Researcher: How does a nanobody grip a site that mixes exposed aromatic rings and greasy helix side chains with acidic groups? The target is a Streptomyces family 113 glycoside hydrolase.

Target: MDVIGIDAYWPLSEAPTRDTARLRRAWQPIRQELAAFARAQDRRVLFTEAGYVSQRGATTAPYSWTVSREPAPDEQAAAYRALLDSFTGRDWWAGVCWWMWDDWPDSGETPARLAYTPHGKPAEAVLREKWGAAQGTR

Starting nanobody: EVQLVESGGGLVQAGGSLGLSCSASGLDSISDQMGWYRQAPGKQREFVARIWLETYTQYADTVKGRFTISRDNAKNTVYLQMNSLKPEDTAVYYCSSRRGPRRDYWGQGTLVTVSS

The two are predicted to dock like this:
Amino acid sequence: MDVIGIDAYWPLSEAPTRDTARLRRAWQPIRQELAAFARAQDRRVLFTEAGYVSQRGATTAPYSWTVSREPAPDEQAAAYRALLDSFTGRDWWAGVCWWMWDDWPDSGETPARLAYTPHGKPAEAVLREKWGAAQGTR
Amino acid sequence: EVQLVESGGGLVQAGGSLGLSCSASGLDSISDQMGWYRQAPGKQREFVARIWLETYTQYADTVKGRFTISRDNAKNTVYLQMNSLKPEDTAVYYCSSRRGPRRDYWGQGTLVTVSS
């Protein structure tokens, strides 16, 4: 079965938030559109990239390395959880490739504690908890 | 290589309408964010509208209800319909594409002038 890759950096909020339920609600219309698209194409969807910096406001602009410079690993974790809660187990969803695991201390302006890596942060625990549920990638 | 080419700019009277288009090549329009930004003389470039997929759209507060972004995936083209134009809408309008944190792609811009 063919897979369609999408880089999934859609904003989920208009203001910083770590409210996972609010973030799951923001996913609903996006998920409905993606489900309809997958069915129309007779293909599964793979998120070839998705990620959130551990900065306050990451959920407002997930495509940005530099949202606020204020650490917010709990906002990052809530975003990870909301994505996985919204898509895990759906037969048309092939999984997610997270951007990015490596520490990026020399990536220019963004130190690791403010970067995309979930390593050593609450988002890592979310990934460990969801590992069995996220094993839908083929 | 990604290329974005805007067209449709011109002079229009206040209260009028104008449609912009952006022809894209080198993109997968289904997966990429497409959008419009504008820059007035002496001002910073500001967000106008963006679209993901076919129907997931966002607008700047200053244009909500007046501007509509849309796309035609078959033609790899993104549109901005601008209605009820005001002199404050005078700017160079740029088409953009974004694929996450890596890079933005930008067109060369098309000038819209709204006379009072």

Modeller: It needs close nonpolar packing, plus partners for the polar groups it covers. All structures and outcomes here are computed, not measured. Numbering is sequential along each chain, not by an antibody scheme.

Researcher: The first round is S31P+L53E+P101K. Binder S31 rests on target I6, L53 on target W10, E33 and L34, and P101 on target Y9, W65, W99 and Y116. Does the binder stick better?

Modeller: No, predicted binding is far worse, with no reliable pose. Placing charges against largely nonpolar surfaces may be costly, but no single mutation can be blamed.

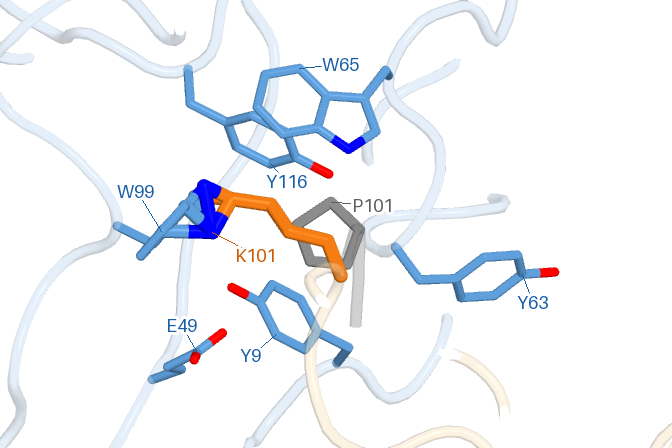
P101K beside target Y9, W65, W99 and Y116, with the old side chain gray, the new one orange and target residues blue. The close-ups each come from a single predicted structure, whose polar contacts are dashed; the text goes by what most predictions agree on, which may be fewer bonds.

Researcher: In W52F+R99I, binder W52 lies against target W10 and P11, and R99 forms a salt bridge with target D7. Which ranks higher, variant or parent sequence?

Modeller: The variant is predicted stronger and becomes the parent sequence. F52 contacts target W10 and I30, while I99 gives up the salt bridge and only grazes the target. The smaller ring may fit better, though the mutations are not separated.

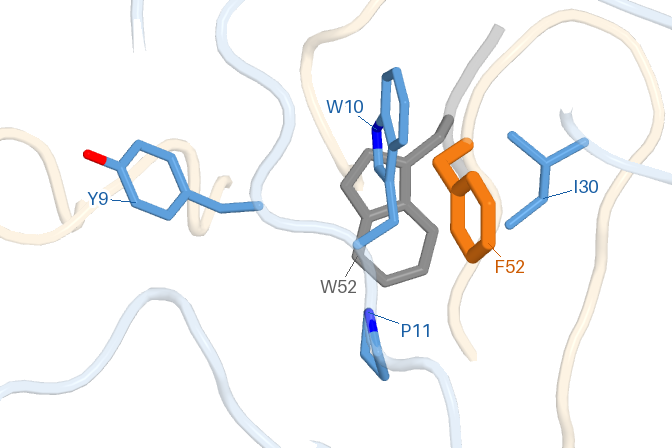
W52F with target Y9, W10, P11 and I30.

Researcher: Binder Y56 touches target I30, and R98 touches target Y63. Is Y56N+R98W worth pursuing?

Modeller: No, it is expected to bind worse. N56 hydrogen-bonds to target E33 and W98 still meets target Y63, but binder P101 loses its backbone bond to target W65. The new bond may not repay what is lost.

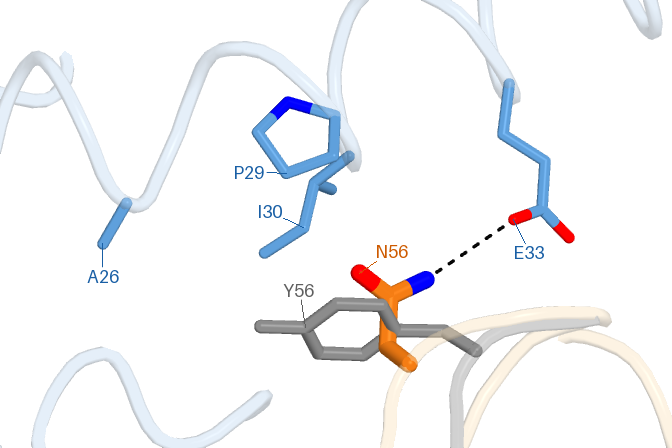
Y56N near target P29, I30 and E33.

Researcher: Binder P101 nestles among target Y9, Y63, W65, W99 and Y116. Is P101Q worse than the parent sequence?

Modeller: Yes, far worse in the prediction, and no convincing pose emerges. With these loops, proline's compact, rigid ring may be what seats CDR3 among the aromatics.

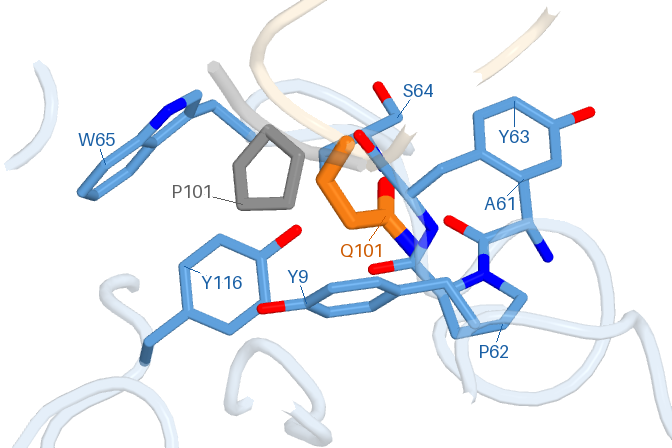
P101Q laid onto the earlier pose, among target Y9, Y63, W65 and Y116.

Researcher: Binder R98 leans on target Y63. What does R98I do to affinity?

Modeller: It lowers predicted affinity. I98 keeps that contact, but binder P101 loses its hold on target W65 and W99. Position 98 may influence how the loop sits.

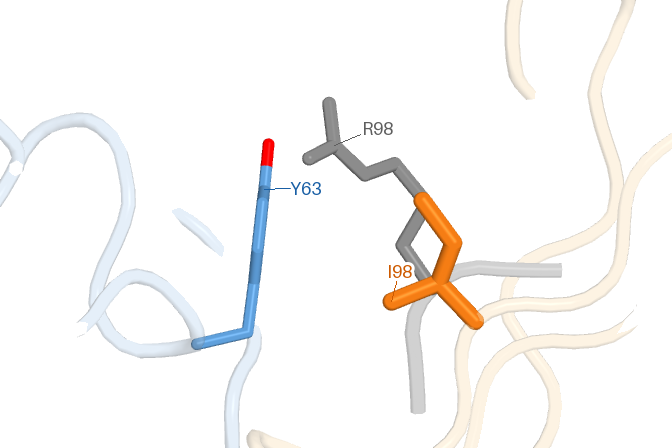
R98I beside target Y63.

Researcher: Binder F52 contacts target W10 and I30. Does F52P do anything at all?

Modeller: Not really; modelled binding is about the same, so F52 stays. P52 meets target P11, and the binder's own I30 picks up target I6 and L34, perhaps compensating for the lost phenyl ring.

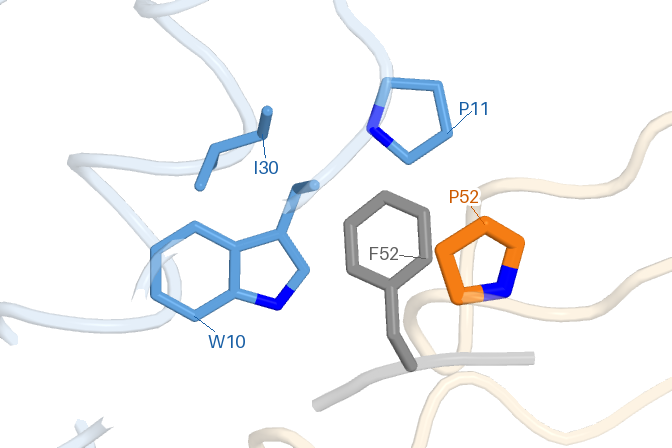
F52P with target W10, P11 and I30.

Researcher: Binder S31 rests on target I6, and G100 skims target Y9 and Y63. Does S31G+G100S improve the grip?

Modeller: No, predicted binding worsens. S100 presses against target Y9, but G31 hardly reaches target I6, and binder R103 loses a salt bridge to target D7. Moving glycine between loops may unsettle both.

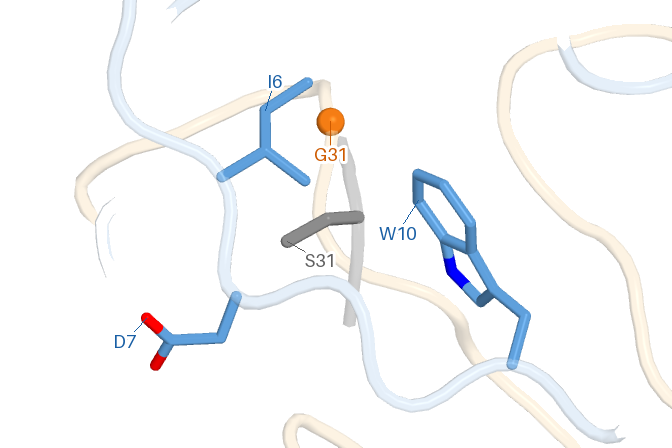
S31G near target I6, D7 and W10.

Researcher: Now L53P+E54V+Q58E+P101Q. Binder L53 touches target W10, I30, E33 and L34, and E54's backbone bonds to target E33. Binder Q58 brushes target P11, and P101 occupies the aromatic cluster. How does it rank?

Modeller: The variant is predicted stronger and becomes the parent sequence. The pose shifts. P53 meets target I6 and bonds through its backbone to target W10, V54 covers target E33, L34 and F37, and E58 bonds to target Y63. Q101 hydrogen-bonds to target E49, Y63, W65 and Y116. Glutamine alone fares badly there, so it probably depends on its companions. Valine also plausibly suits the greasy helix better than an acid beside target E33.

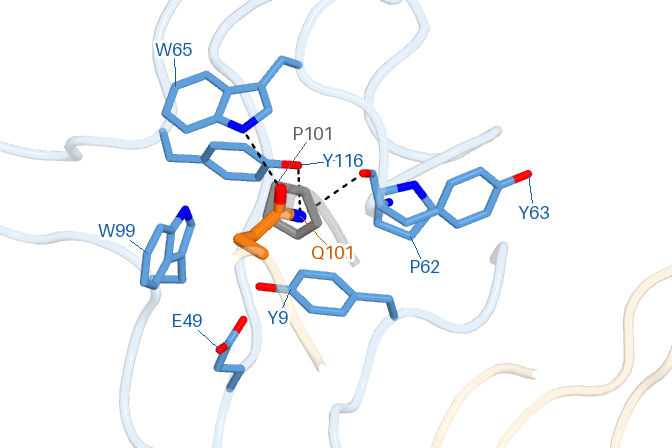
P101Q among target Y9, E49, Y63, W65, W99 and Y116.

Researcher: Binder F52 now contacts target Y9, W10, P11 and Y63. Is F52M worth pursuing?

Modeller: No, it is predicted to bind worse. M52 keeps only target Y9 and W10. In this pose, a flexible chain seems to fill the space less well than a flat ring.

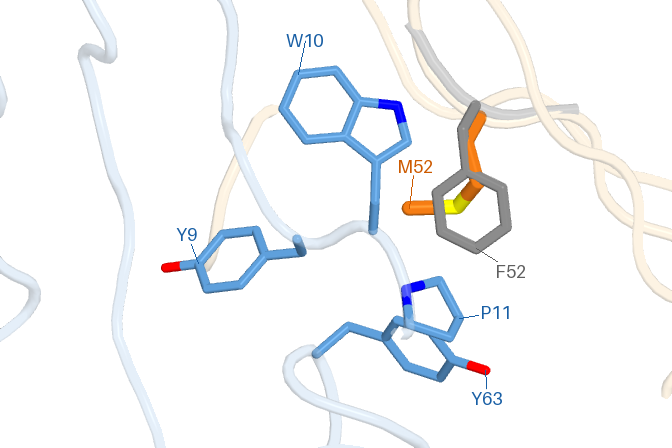
F52M with target Y9, W10, P11 and Y63.

Researcher: Binder P53 sits against target I6, its backbone bonded to target W10. Is P53Y worse than the parent sequence?

Modeller: Yes, far worse as modelled, with no dependable pose. Tyrosine is probably too bulky here, and it removes proline's backbone constraint.

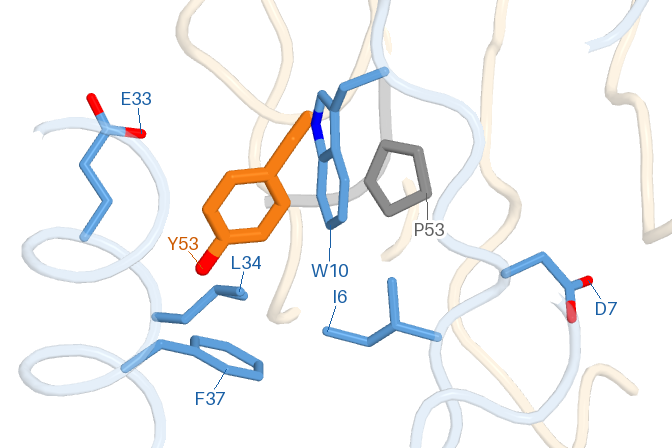
P53Y near target I6, W10, L34 and F37.

Researcher: Binder V54 covers target E33, L34 and F37, and R98 bonds to target Y63's backbone. Binder R102 pairs with target E49 and touches target W99. What does V54M+R98Q+R102W do to affinity?

Modeller: Predicted affinity falls sharply, and the pose is unresolved. Losing two positive charges near target acids could explain it, as could crowding at the helix.

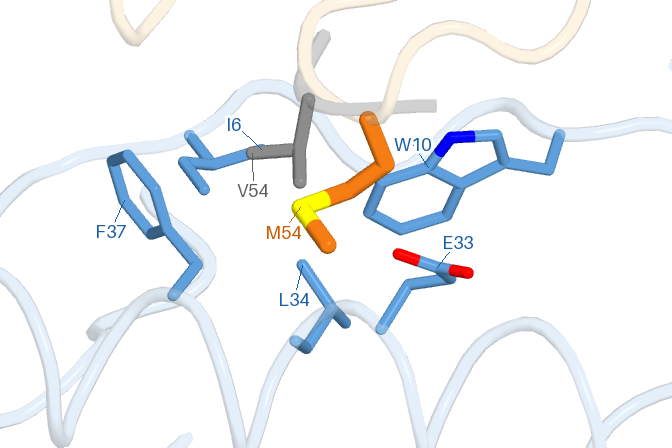
V54M laid onto the earlier pose, beside target E33, L34 and F37.

Researcher: Binder F52 still spans target Y9, W10, P11 and Y63. Does F52L change anything?

Modeller: Yes, it greatly weakens predicted binding. L52 reaches only target W10. As with methionine, being hydrophobic seems insufficient without the ring's breadth.

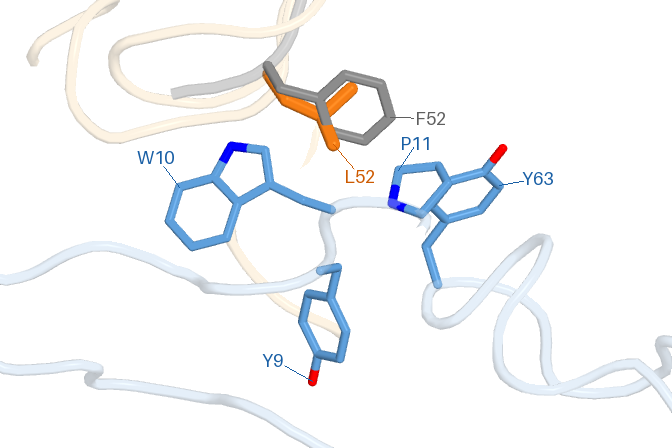
F52L with target Y9, W10, P11 and Y63.

Researcher: Binder I30 touches target F37, D32 lies near the like-charged target D7, and F52 has those same neighbours. Does I30L+D32W+F52S stick better?

Modeller: No, the prediction is far worse and gives no trustworthy pose. Losing the ring at 52 is a likely contributor, though the other mutations may matter too.

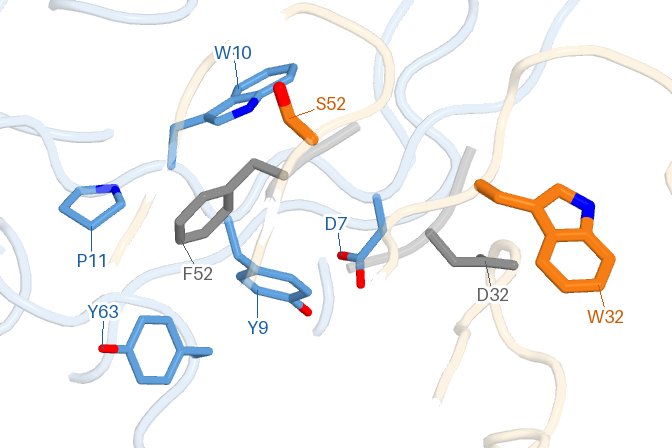
F52S+D32W near target D7, Y9, W10, P11 and Y63.

Researcher: With binder D32 still facing target D7, how does D32H rank against the parent sequence?

Modeller: The variant is predicted stronger and is carried forward. H32 hydrogen-bonds to target D7, and binder S31 gains a backbone-to-backbone bond with that residue. Replacing repulsion between acids with a hydrogen bond is the likely benefit.

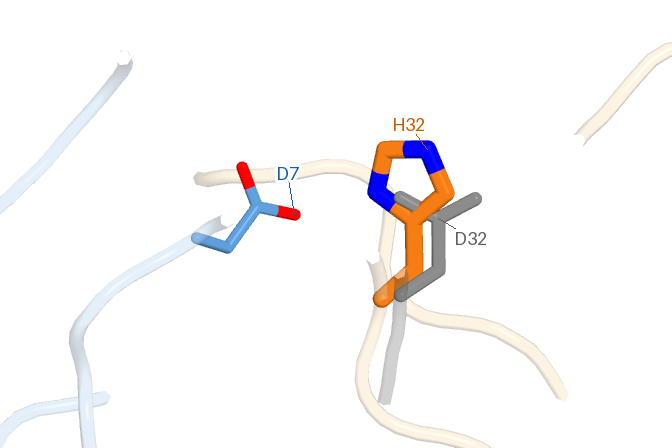
D32H beside target D7.

Researcher: Binder E58 now only grazes target P11 and Y63, while R103 and D104 make no lasting contact. Is E58Q+R103G+D104E worth pursuing?

Modeller: Yes, it is expected to bind better and becomes the parent sequence. The mutated positions remain peripheral, so their contacts do not explain the gain. Binder R102 adds a salt bridge to target D7, suggesting an indirect effect on CDR3.

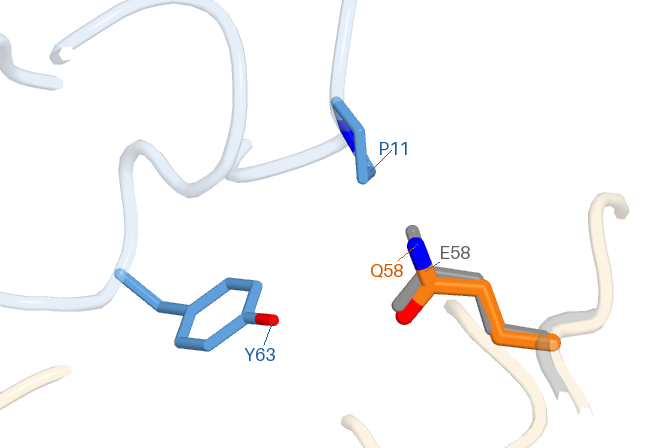
E58Q near target P11 and Y63.

Researcher: Binder V54 lies on target L34 and F37, and R98 skims target D7 and Y63. Is V54A+R98Y worse than the parent sequence?

Modeller: Yes, far worse by prediction. Y98 gains packing and a hydrogen bond at target Y63, but A54 touches only target E33, and binder T55 loses its backbone bond to target W10. Alanine may be too short for the greasy patch, though neither mutation is isolated.

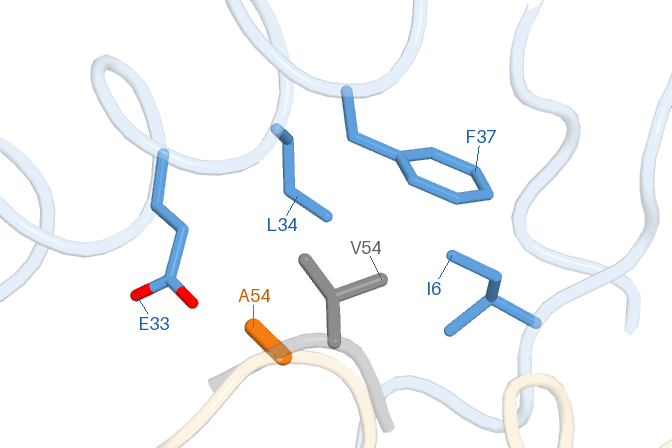
V54A beside target E33, L34 and F37.

Researcher: Which design is best overall, and what does this target want?

Modeller: The best carries D32H+W52F+L53P+E54V+R99I+P101Q+R103G+D104E. It is predicted to bind far better than the start, with a confidently modelled interface.

Final nanobody: EVQLVESGGGLVQAGGSLGLSCSASGLDSISHQMGWYRQAPGKQREFVARIFPVTYTQYADTVKGRFTISRDNAKNTVYLQMNSLKPEDTAVYYCSSRIGQRGEYWGQGTLVTVSS

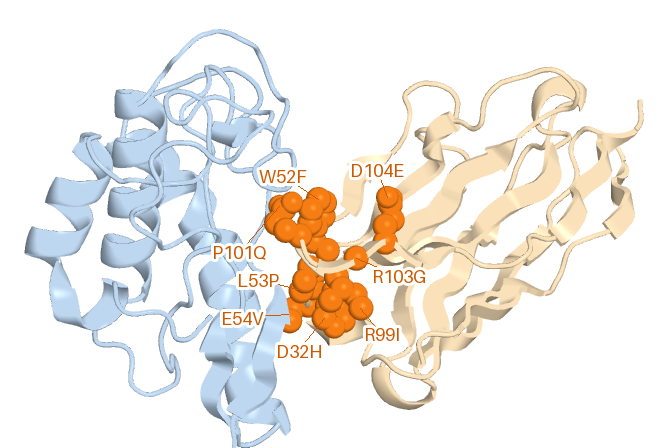
The final complex, with the target pale blue, the binder pale orange and side chains that differ from the start as orange spheres.

Modeller: The predictions favor a nonpolar CDR2 core: an aromatic ring at 52 against target Y9, W10, P11 and Y63, compact proline at 53 by target I6, and valine at 54 on target L34 and F37. Binder Y56 adds packing on target W10 and P11, and binder I30 on target F37.

Around that core they favor polar partners: binder S31 and H32 bonding to target D7, and positively charged R102 bridging target D7 and E49. Glutamine at 101 suits the aromatic cluster, but is favored only alongside the reshaped CDR2.

In this final pose, they argue against an acid at 32, aliphatic replacements at 52 and bulk at 53. They also counsel caution at 54 and 98, since every variant replacing V54 or R98 is predicted to bind worse.